# Side-chain swaps in a nanobody against a DUF732 protein

Target, a DUF732 domain-containing protein from Mycobacterium asiaticum: MTLQDHNYTKWLSESGVNYQGRVSTQWMIDQAHTTCSMLDQDPTPATYQATMARLVGGPGNFTQQEAKSTVYAAIQTYCHNHISLVFG

Starting nanobody (VHH): EVQLQASGGGLVQPGGSLRLSCAASGIDSSDYIMSWYRQAPGKQREVVATILSSGVTTYQDSVEGRFTISRDMAKNTVYLQMNSLKPEDTAVYFCNARDKYNLDVQYWGQGTQVTVSS

Modelled complex:
């Protein structure tokens, strides 16, 4: 795991996203890169909403609040240039 | 009452340094994600730097390597060390505290003006 990956897991822990037992840490990291790839391709509010929706009801059974915190952590860690799409 | 008291702004020449301080009261900053934002005339307010209680930091690309966010948990205070200042850094800087468990809950400080000019 990279330093970025360790920082990402700290963001998730501090935000109360307890994914252990539901999905792996590597799955969470892979989804963070998918979030950033989607926004790199189409940096719009609609795509931002889609990144959260993709997590809700998926293998981790994330709530909407957990999905929001997860996407926030992903953008902050791996693609901060898209942060303006989150609440500022 | 929650208060975020920002200070340390001023007029500085290009290449200079300033240190901003944000003293928090009425909240325990360990429950909050602390950030500095800035707003230049005619532009939207933008996040500059963010720090978690664990010490993890993130930065806007344009300031990374020049700005350092830090905190003193005992003083309930967050700092922004700004080095190698450029005219483009001219803005009003704001301190923000965001609840890490409910991202819709946040508090703002008053701004402090930073002006980088010859």

The site is mostly helical, taking in target residues N7, K10, W11, E14, S15, Q65, K68, Y72, Q76 and I83, along with loop residues G16, H80 and F87. Numbering runs sequentially along each chain, without an antibody scheme.

None of these binders has been made or tested, so every structure and binding effect is a prediction. Each mutant is compared with its parent, the best design so far, and all swaps are in the nanobody.

## 1. T50Y

Problem: Is T50Y, in CDR2, likely to strengthen binding?

Solution: No, it probably weakens it greatly. The parent's T50 rests against target W11, whereas the mutant has no reliable docked position. A tyrosine ring may be too large for the space threonine occupies.

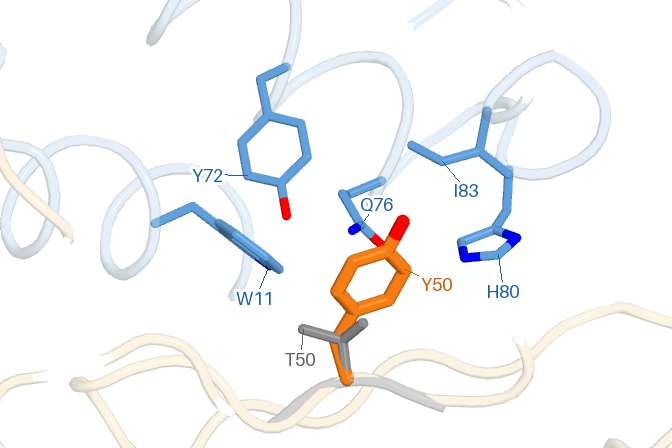
T50Y overlaid on the parent's pose near target W11, Y72 and Q76, with the old side chain gray, the new one orange and target residues blue. Throughout, dashed lines are the polar contacts of just the one model drawn; the discussion ignores those that don't recur across predictions.

## 2. V56I, R98M and Y101R

Problem: True or false: with V56I in CDR2 and R98M and Y101R in CDR3, the mutant is predicted to bind less tightly than the parent.

Solution: True. I56 keeps valine's contacts, and M98 adds target Y72 to its contact with F87. However, R101 only grazes the surface where tyrosine lay against target S15 and G16, and the backbone hydrogen bond to Q65 disappears. Binder S53 also loses its backbone bond to target E14. These losses may outweigh the added packing, but no single swap can be blamed.

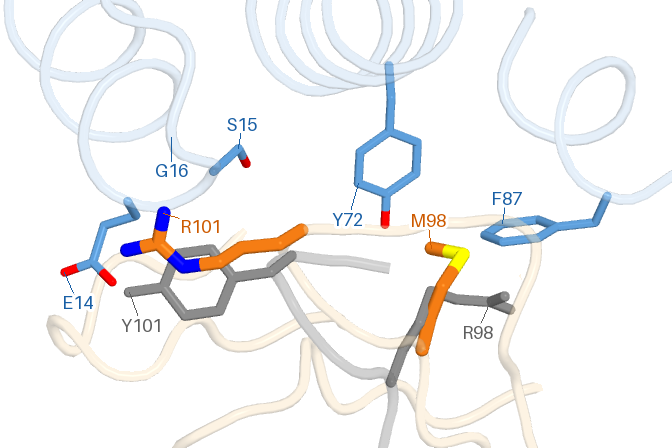
Y101R and R98M with target E14, S15, G16, Y72 and F87.

## 3. D104Q

Problem: Say we put D104Q into CDR3. Is the prediction a gain, a loss or no real change in binding?

Solution: A large loss. D104 forms a salt bridge with target K68, and the glutamine mutant cannot be placed with confidence. Glutamine is longer and uncharged, which suggests that this charge pair helps anchor the loop.

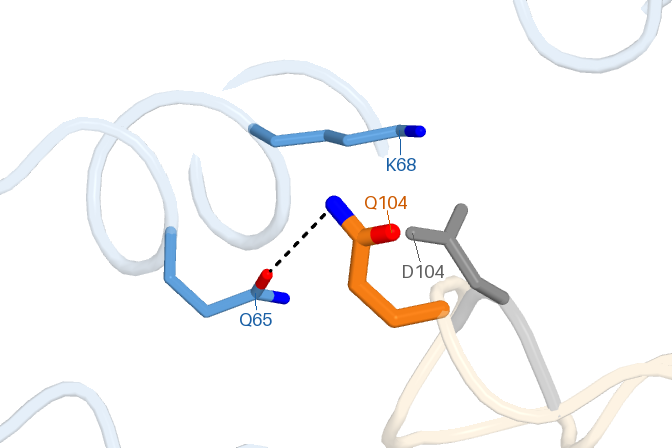
D104Q with target Q65 and K68.

## 4. V56T

Problem: Is V56T, in CDR2, likely to improve binding?

Solution: No, it probably weakens it. V56 packs against target N7, K10 and W11, but the mutant docks differently, with T56 against H80. Threonine has valine's shape with a hydroxyl replacing a methyl, so the original patch seems to prefer a nonpolar partner.

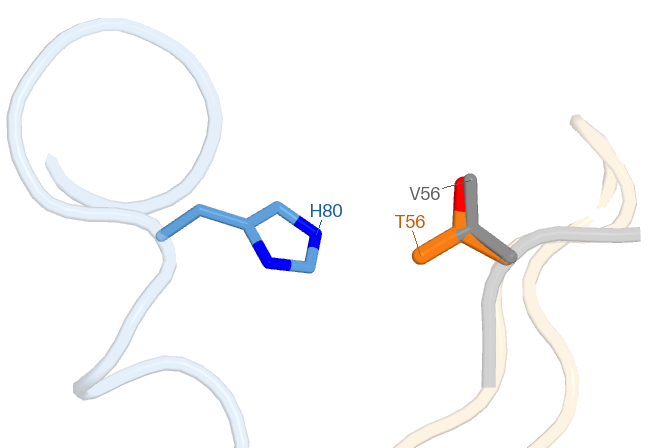
V56T near target H80, with the parent superimposed on the mutant.

## 5. Y101P

Problem: True or false: the CDR3 mutant Y101P is expected to bind less tightly than the parent.

Solution: True, and by a wide margin. Tyrosine's packing on target S15 and G16 and its backbone bond to Q65 give way to glancing contacts. Proline lacks a backbone NH and restricts the loop's shape, and either feature could cost that bond.

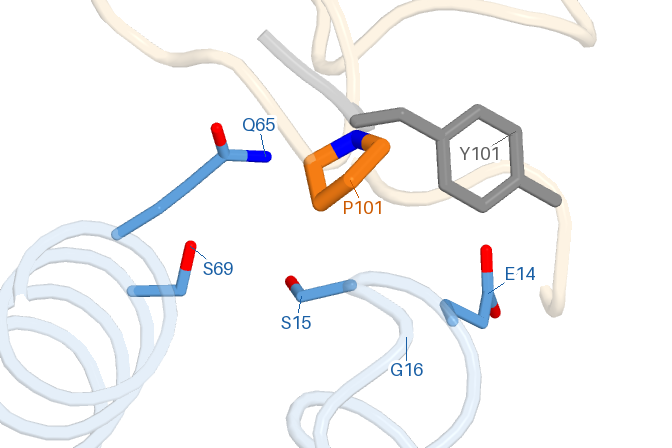
Y101P with target S15, G16, Q65 and S69.

## 6. L52I

Problem: Suppose CDR2 carries L52I. Should we expect a gain, a loss or no real change?

Solution: A predicted gain, making this the new parent. Both side chains touch target W11 and E14. Meanwhile, binder V56 and T58 lose contact with W11, and K100 loses its salt bridge to E14, so the contacts do not explain the improvement. Isoleucine branches closer to the backbone and may simply fit better.

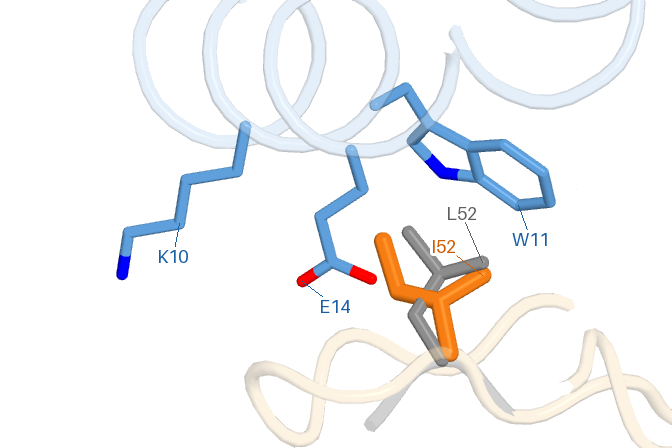
L52I with target K10, W11 and E14.

## 7. I52L, S54P and L103I

Problem: Are I52L and S54P in CDR2, with L103I in CDR3, likely to strengthen binding?

Solution: No, they are probably neutral, and the parent stays. L52 still touches target W11 and E14. P54 gives up serine's hydrogen bonds to E14, and binder S53 loses its backbone bond there. In exchange, I103 adds target F87 to its contacts with K68 and Y72, and binder T58 gains a hydrogen bond to target H80. Gains and losses may cancel.

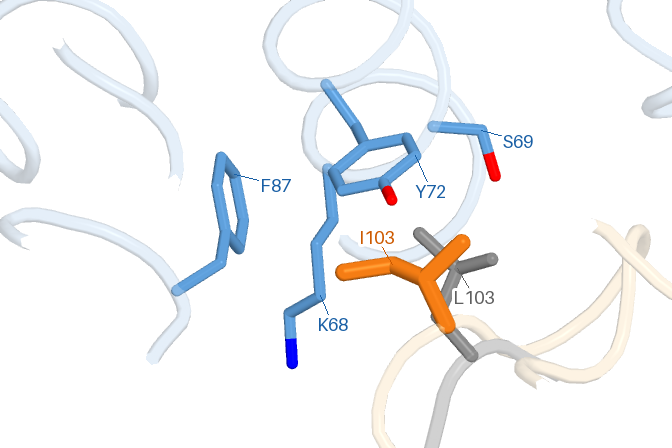
L103I with target K68, S69, Y72 and F87.

## 8. T58R, Y101A and N102D

Problem: True or false: T58R in CDR2, with Y101A and N102D in CDR3, is predicted to loosen binding.

Solution: True, considerably. R58 reaches target W11 and H80 and bonds to the backbone of Q76, replacing threonine's bond to that residue. A101 keeps the backbone bond to Q65 but leaves S15, while position 102 only brushes Q65 in either form. Binder I33 also loses target W11. Arginine's extra reach does not rescue the combination, and the cause remains unresolved.

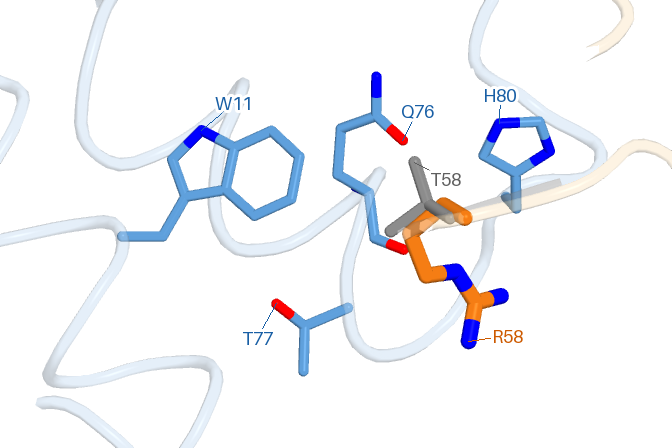
T58R with target W11, Q76, T77 and H80.

## 9. I52V

Problem: Say we introduce I52V in CDR2. Gain, loss or no real change in predicted binding?

Solution: A large loss. The nanobody adopts another pose, and position 52 moves from target W11 and E14 to F87. Valine keeps isoleucine's branching but is one carbon shorter, perhaps too short to fill the original site well.

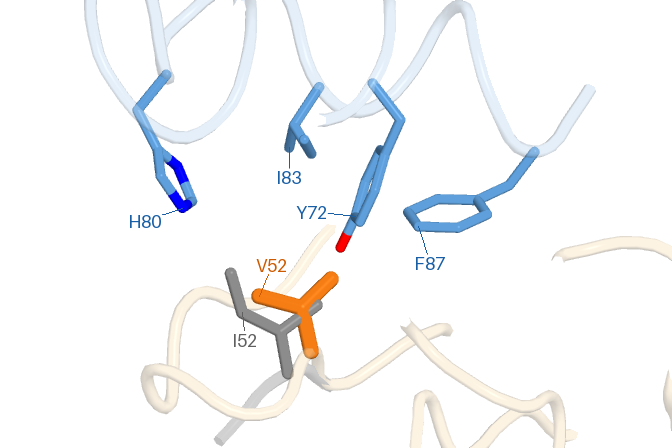
I52V near target Y72, H80, I83 and F87, with the parent superimposed on the mutant.

## 10. I52K, S53V and L103F

Problem: Are I52K and S53V in CDR2, with L103F in CDR3, likely to tighten binding?

Solution: No, they probably weaken it sharply, and no dependable pose emerges. The swaps put a charge where isoleucine meets target W11, remove a hydroxyl that bonds to E14, and enlarge the side chain beside K68 and Y72. Any of these could be responsible.

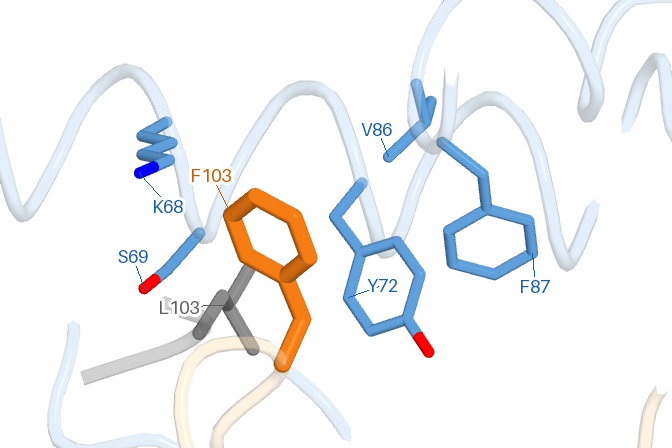
L103F with target K68, S69, Y72 and F87.

## 11. I33Y

Problem: True or false: the CDR1 mutant I33Y is predicted to bind less tightly than the parent.

Solution: False; it is predicted to bind more tightly and becomes the parent. Isoleucine touches target W11, whereas tyrosine reaches both W11 and Y72, plausibly filling the space between two aromatic rings. Binder I52, T58 and K100 also gain packing against target K10, W11 and E14, respectively.

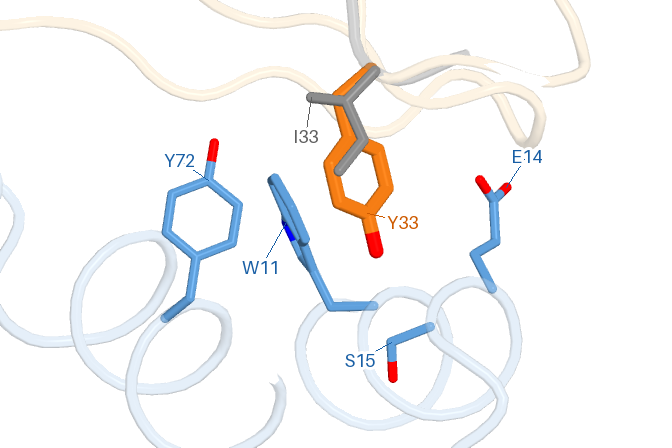
I33Y with target W11, E14, S15 and Y72.

## 12. S54L

Problem: Suppose we make S54L in CDR2. Is a gain, a loss or no real change expected?

Solution: A large predicted loss. Serine bonds to target E14 through both backbone and side chain, while leucine merely skims K10. Binder S53 loses its backbone bond to E14 too, and a new bond from Y33 to target S15 does not compensate. The lost E14 bonds probably matter, although mutant 7 tolerates similar losses with proline here and other swaps alongside.

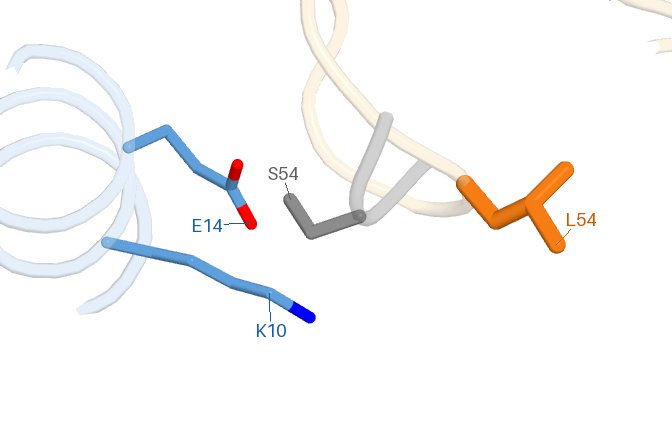
S54L with target K10 and E14.

## 13. I52V

Problem: With Y33 in place, is I52V likely to strengthen binding?

Solution: No, it probably weakens it greatly. V52 stays against target W11 and E14 but lacks isoleucine's contact with K10, and binder L103 loses target F87. The shorter side chain appears to fit less well even when it stays at the same site.

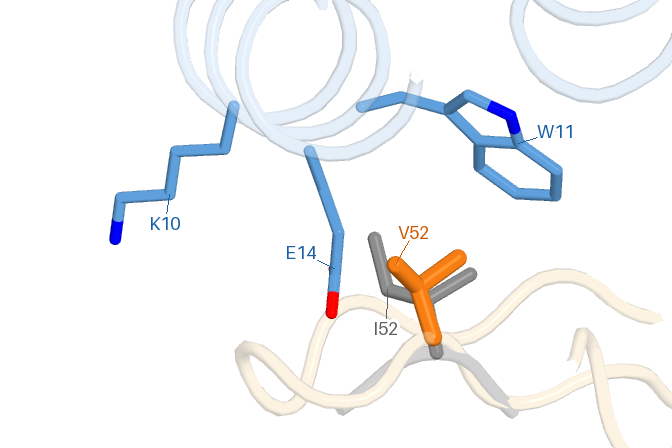
I52V with target K10, W11 and E14.

## 14. I52M, S53E and T58I

Problem: True or false: the CDR2 swaps I52M, S53E and T58I are expected to weaken binding.

Solution: True, severely, and the mutant finds no convincing pose. E53 would bring a negative charge toward target E14, I58 lacks a hydroxyl for Q76, and M52 puts a flexible chain against W11. Each is a plausible cost, but they cannot be separated here.

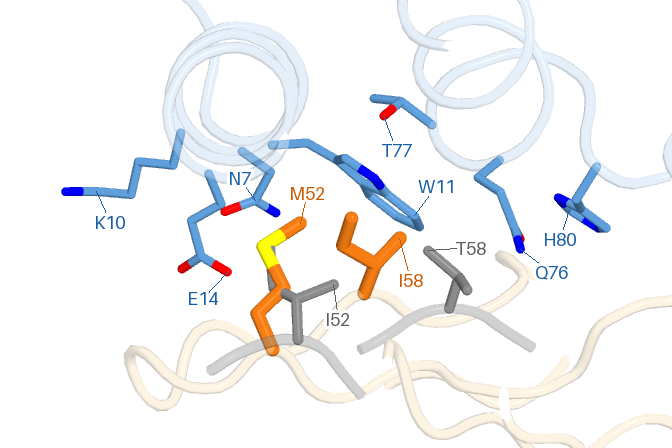
T58I and I52M with target K10, W11, E14, Q76 and H80.

## 15. Y33F, Y59V and Y101R

Problem: Say we combine Y33F in CDR1, Y59V in CDR2 and Y101R in CDR3. Gain, loss or no real change in modelled binding?

Solution: A gain, and all three swaps carry forward. F33 still spans target W11 and Y72, suggesting that the hydroxyl is dispensable. V59 loses the backbone bond to H80. R101 gives up packing on S15 and G16 but, unlike in mutant 2, keeps the backbone bond to Q65. The contacts do not account for the gain, and no swap can be credited alone.

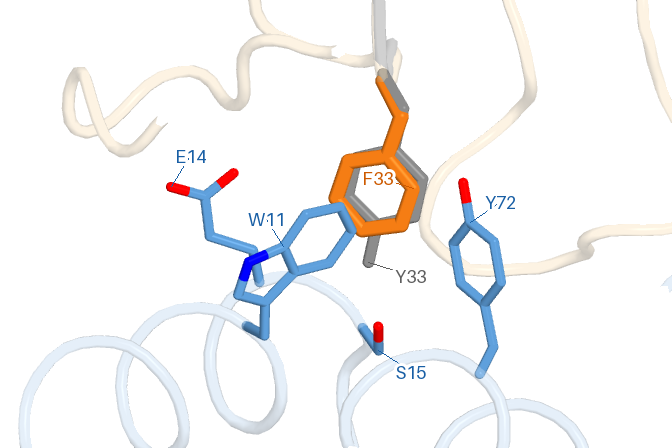
Y33F with target W11, E14, S15 and Y72.

## 16. R101K

Problem: Is R101K, in CDR3, likely to strengthen binding?

Solution: No, it is probably neutral, so R101 stays. Both residues are long and positively charged, and both bond to target Q65 through the backbone, which may explain why they are interchangeable.

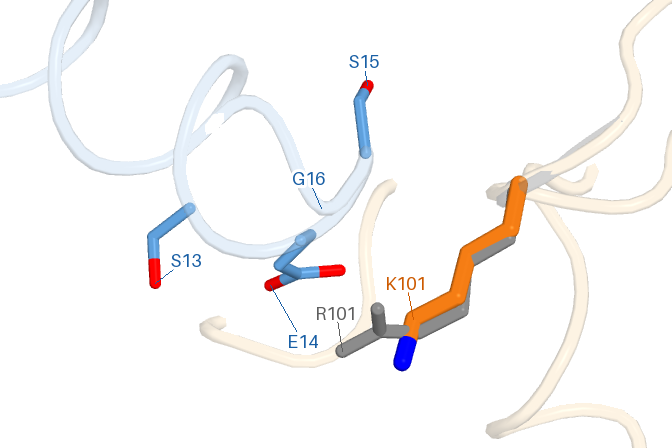
R101K with target S13, E14, S15 and G16.

## 17. F33I, T58S and R98M

Problem: True or false: F33I in CDR1, T58S in CDR2 and R98M in CDR3 together lower predicted affinity.

Solution: True, by a lot. I33 still touches target W11 and Y72, and M98 adds Y72. S58 makes extra hydrogen bonds to Q76 and H80 but loses threonine's packing on W11 and Q76. Binder R101 loses its bond to target Q65, and L103 loses F87. Smaller side chains around W11 may loosen the fit, though no swap is isolated.

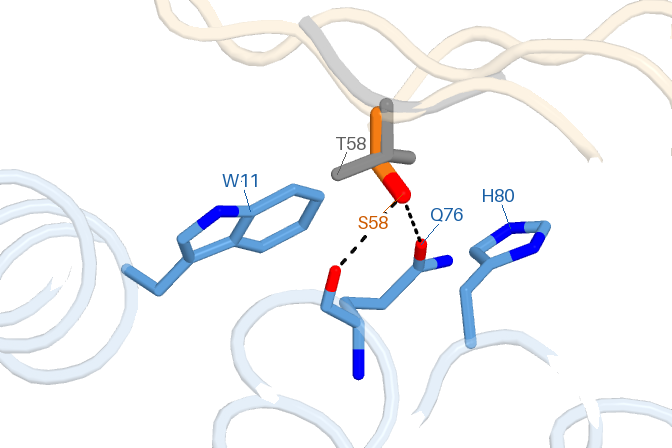
T58S with target W11, Q76 and H80.

## 18. I52V

Problem: Suppose I52V enters the parent carrying F33, V59 and R101. Is a gain, a loss or no real change predicted?

Solution: A loss. Valine keeps target W11 and E14 but again misses K10, and binder S53 loses its backbone bond to E14. The penalty is smaller than in mutants 9 and 13, but it again suggests that the extra carbon matters.

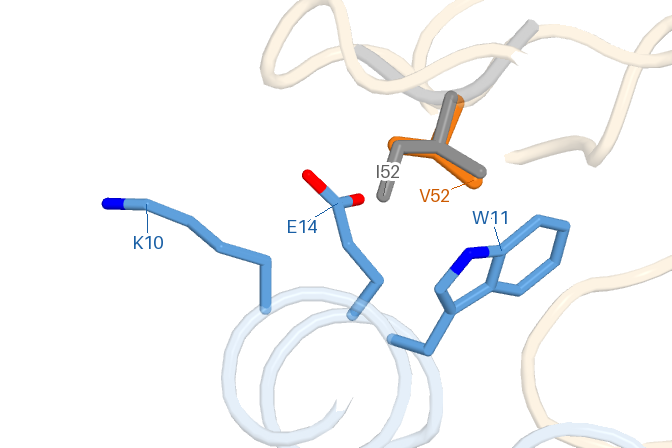
I52V with target K10, W11 and E14.

## The best design and what the target wants

Mutant 15 is the best overall. It carries I33F, L52I, Y59V and Y101R relative to the start, and is predicted to bind far better, with a confidently modelled interface.

Final sequence: EVQLQASGGGLVQPGGSLRLSCAASGIDSSDYFMSWYRQAPGKQREVVATIISSGVTTVQDSVEGRFTISRDMAKNTVYLQMNSLKPEDTAVYFCNARDKRNLDVQYWGQGTQVTVSS

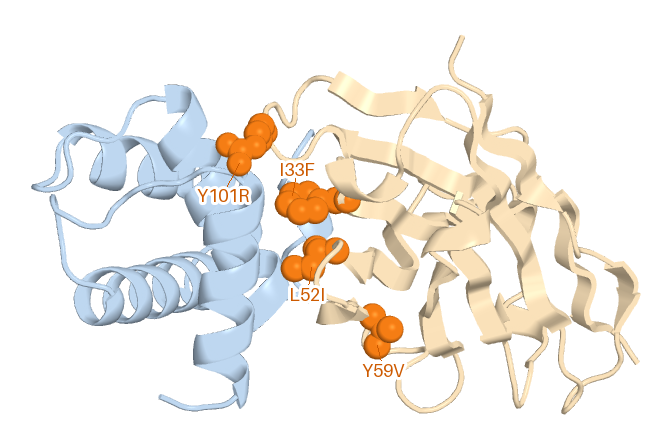
The final complex, with the target pale blue, the nanobody pale orange and side chains that differ from the start as orange spheres.

The predictions favor close, nonpolar packing around target W11. That means an aromatic ring at binder position 33, reaching Y72, and isoleucine at 52, with compact T50 and hydrophobic V56 nearby. Binder L103 and R98, together with framework V47, cover the neighboring surface formed by target Y72, I83 and F87.

Among polar contacts, the models favor serines at binder positions 53 and 54 facing target E14, supported by K100, along with threonine at 58 for Q76 and aspartate at 104 for K68. Position 101 accepts arginine or lysine, with its backbone bonded to target Q65.

The single swaps that the predictions argue against are tyrosine at binder position 50, valine at 52, leucine at 54, threonine at 56, proline at 101 and glutamine at 104.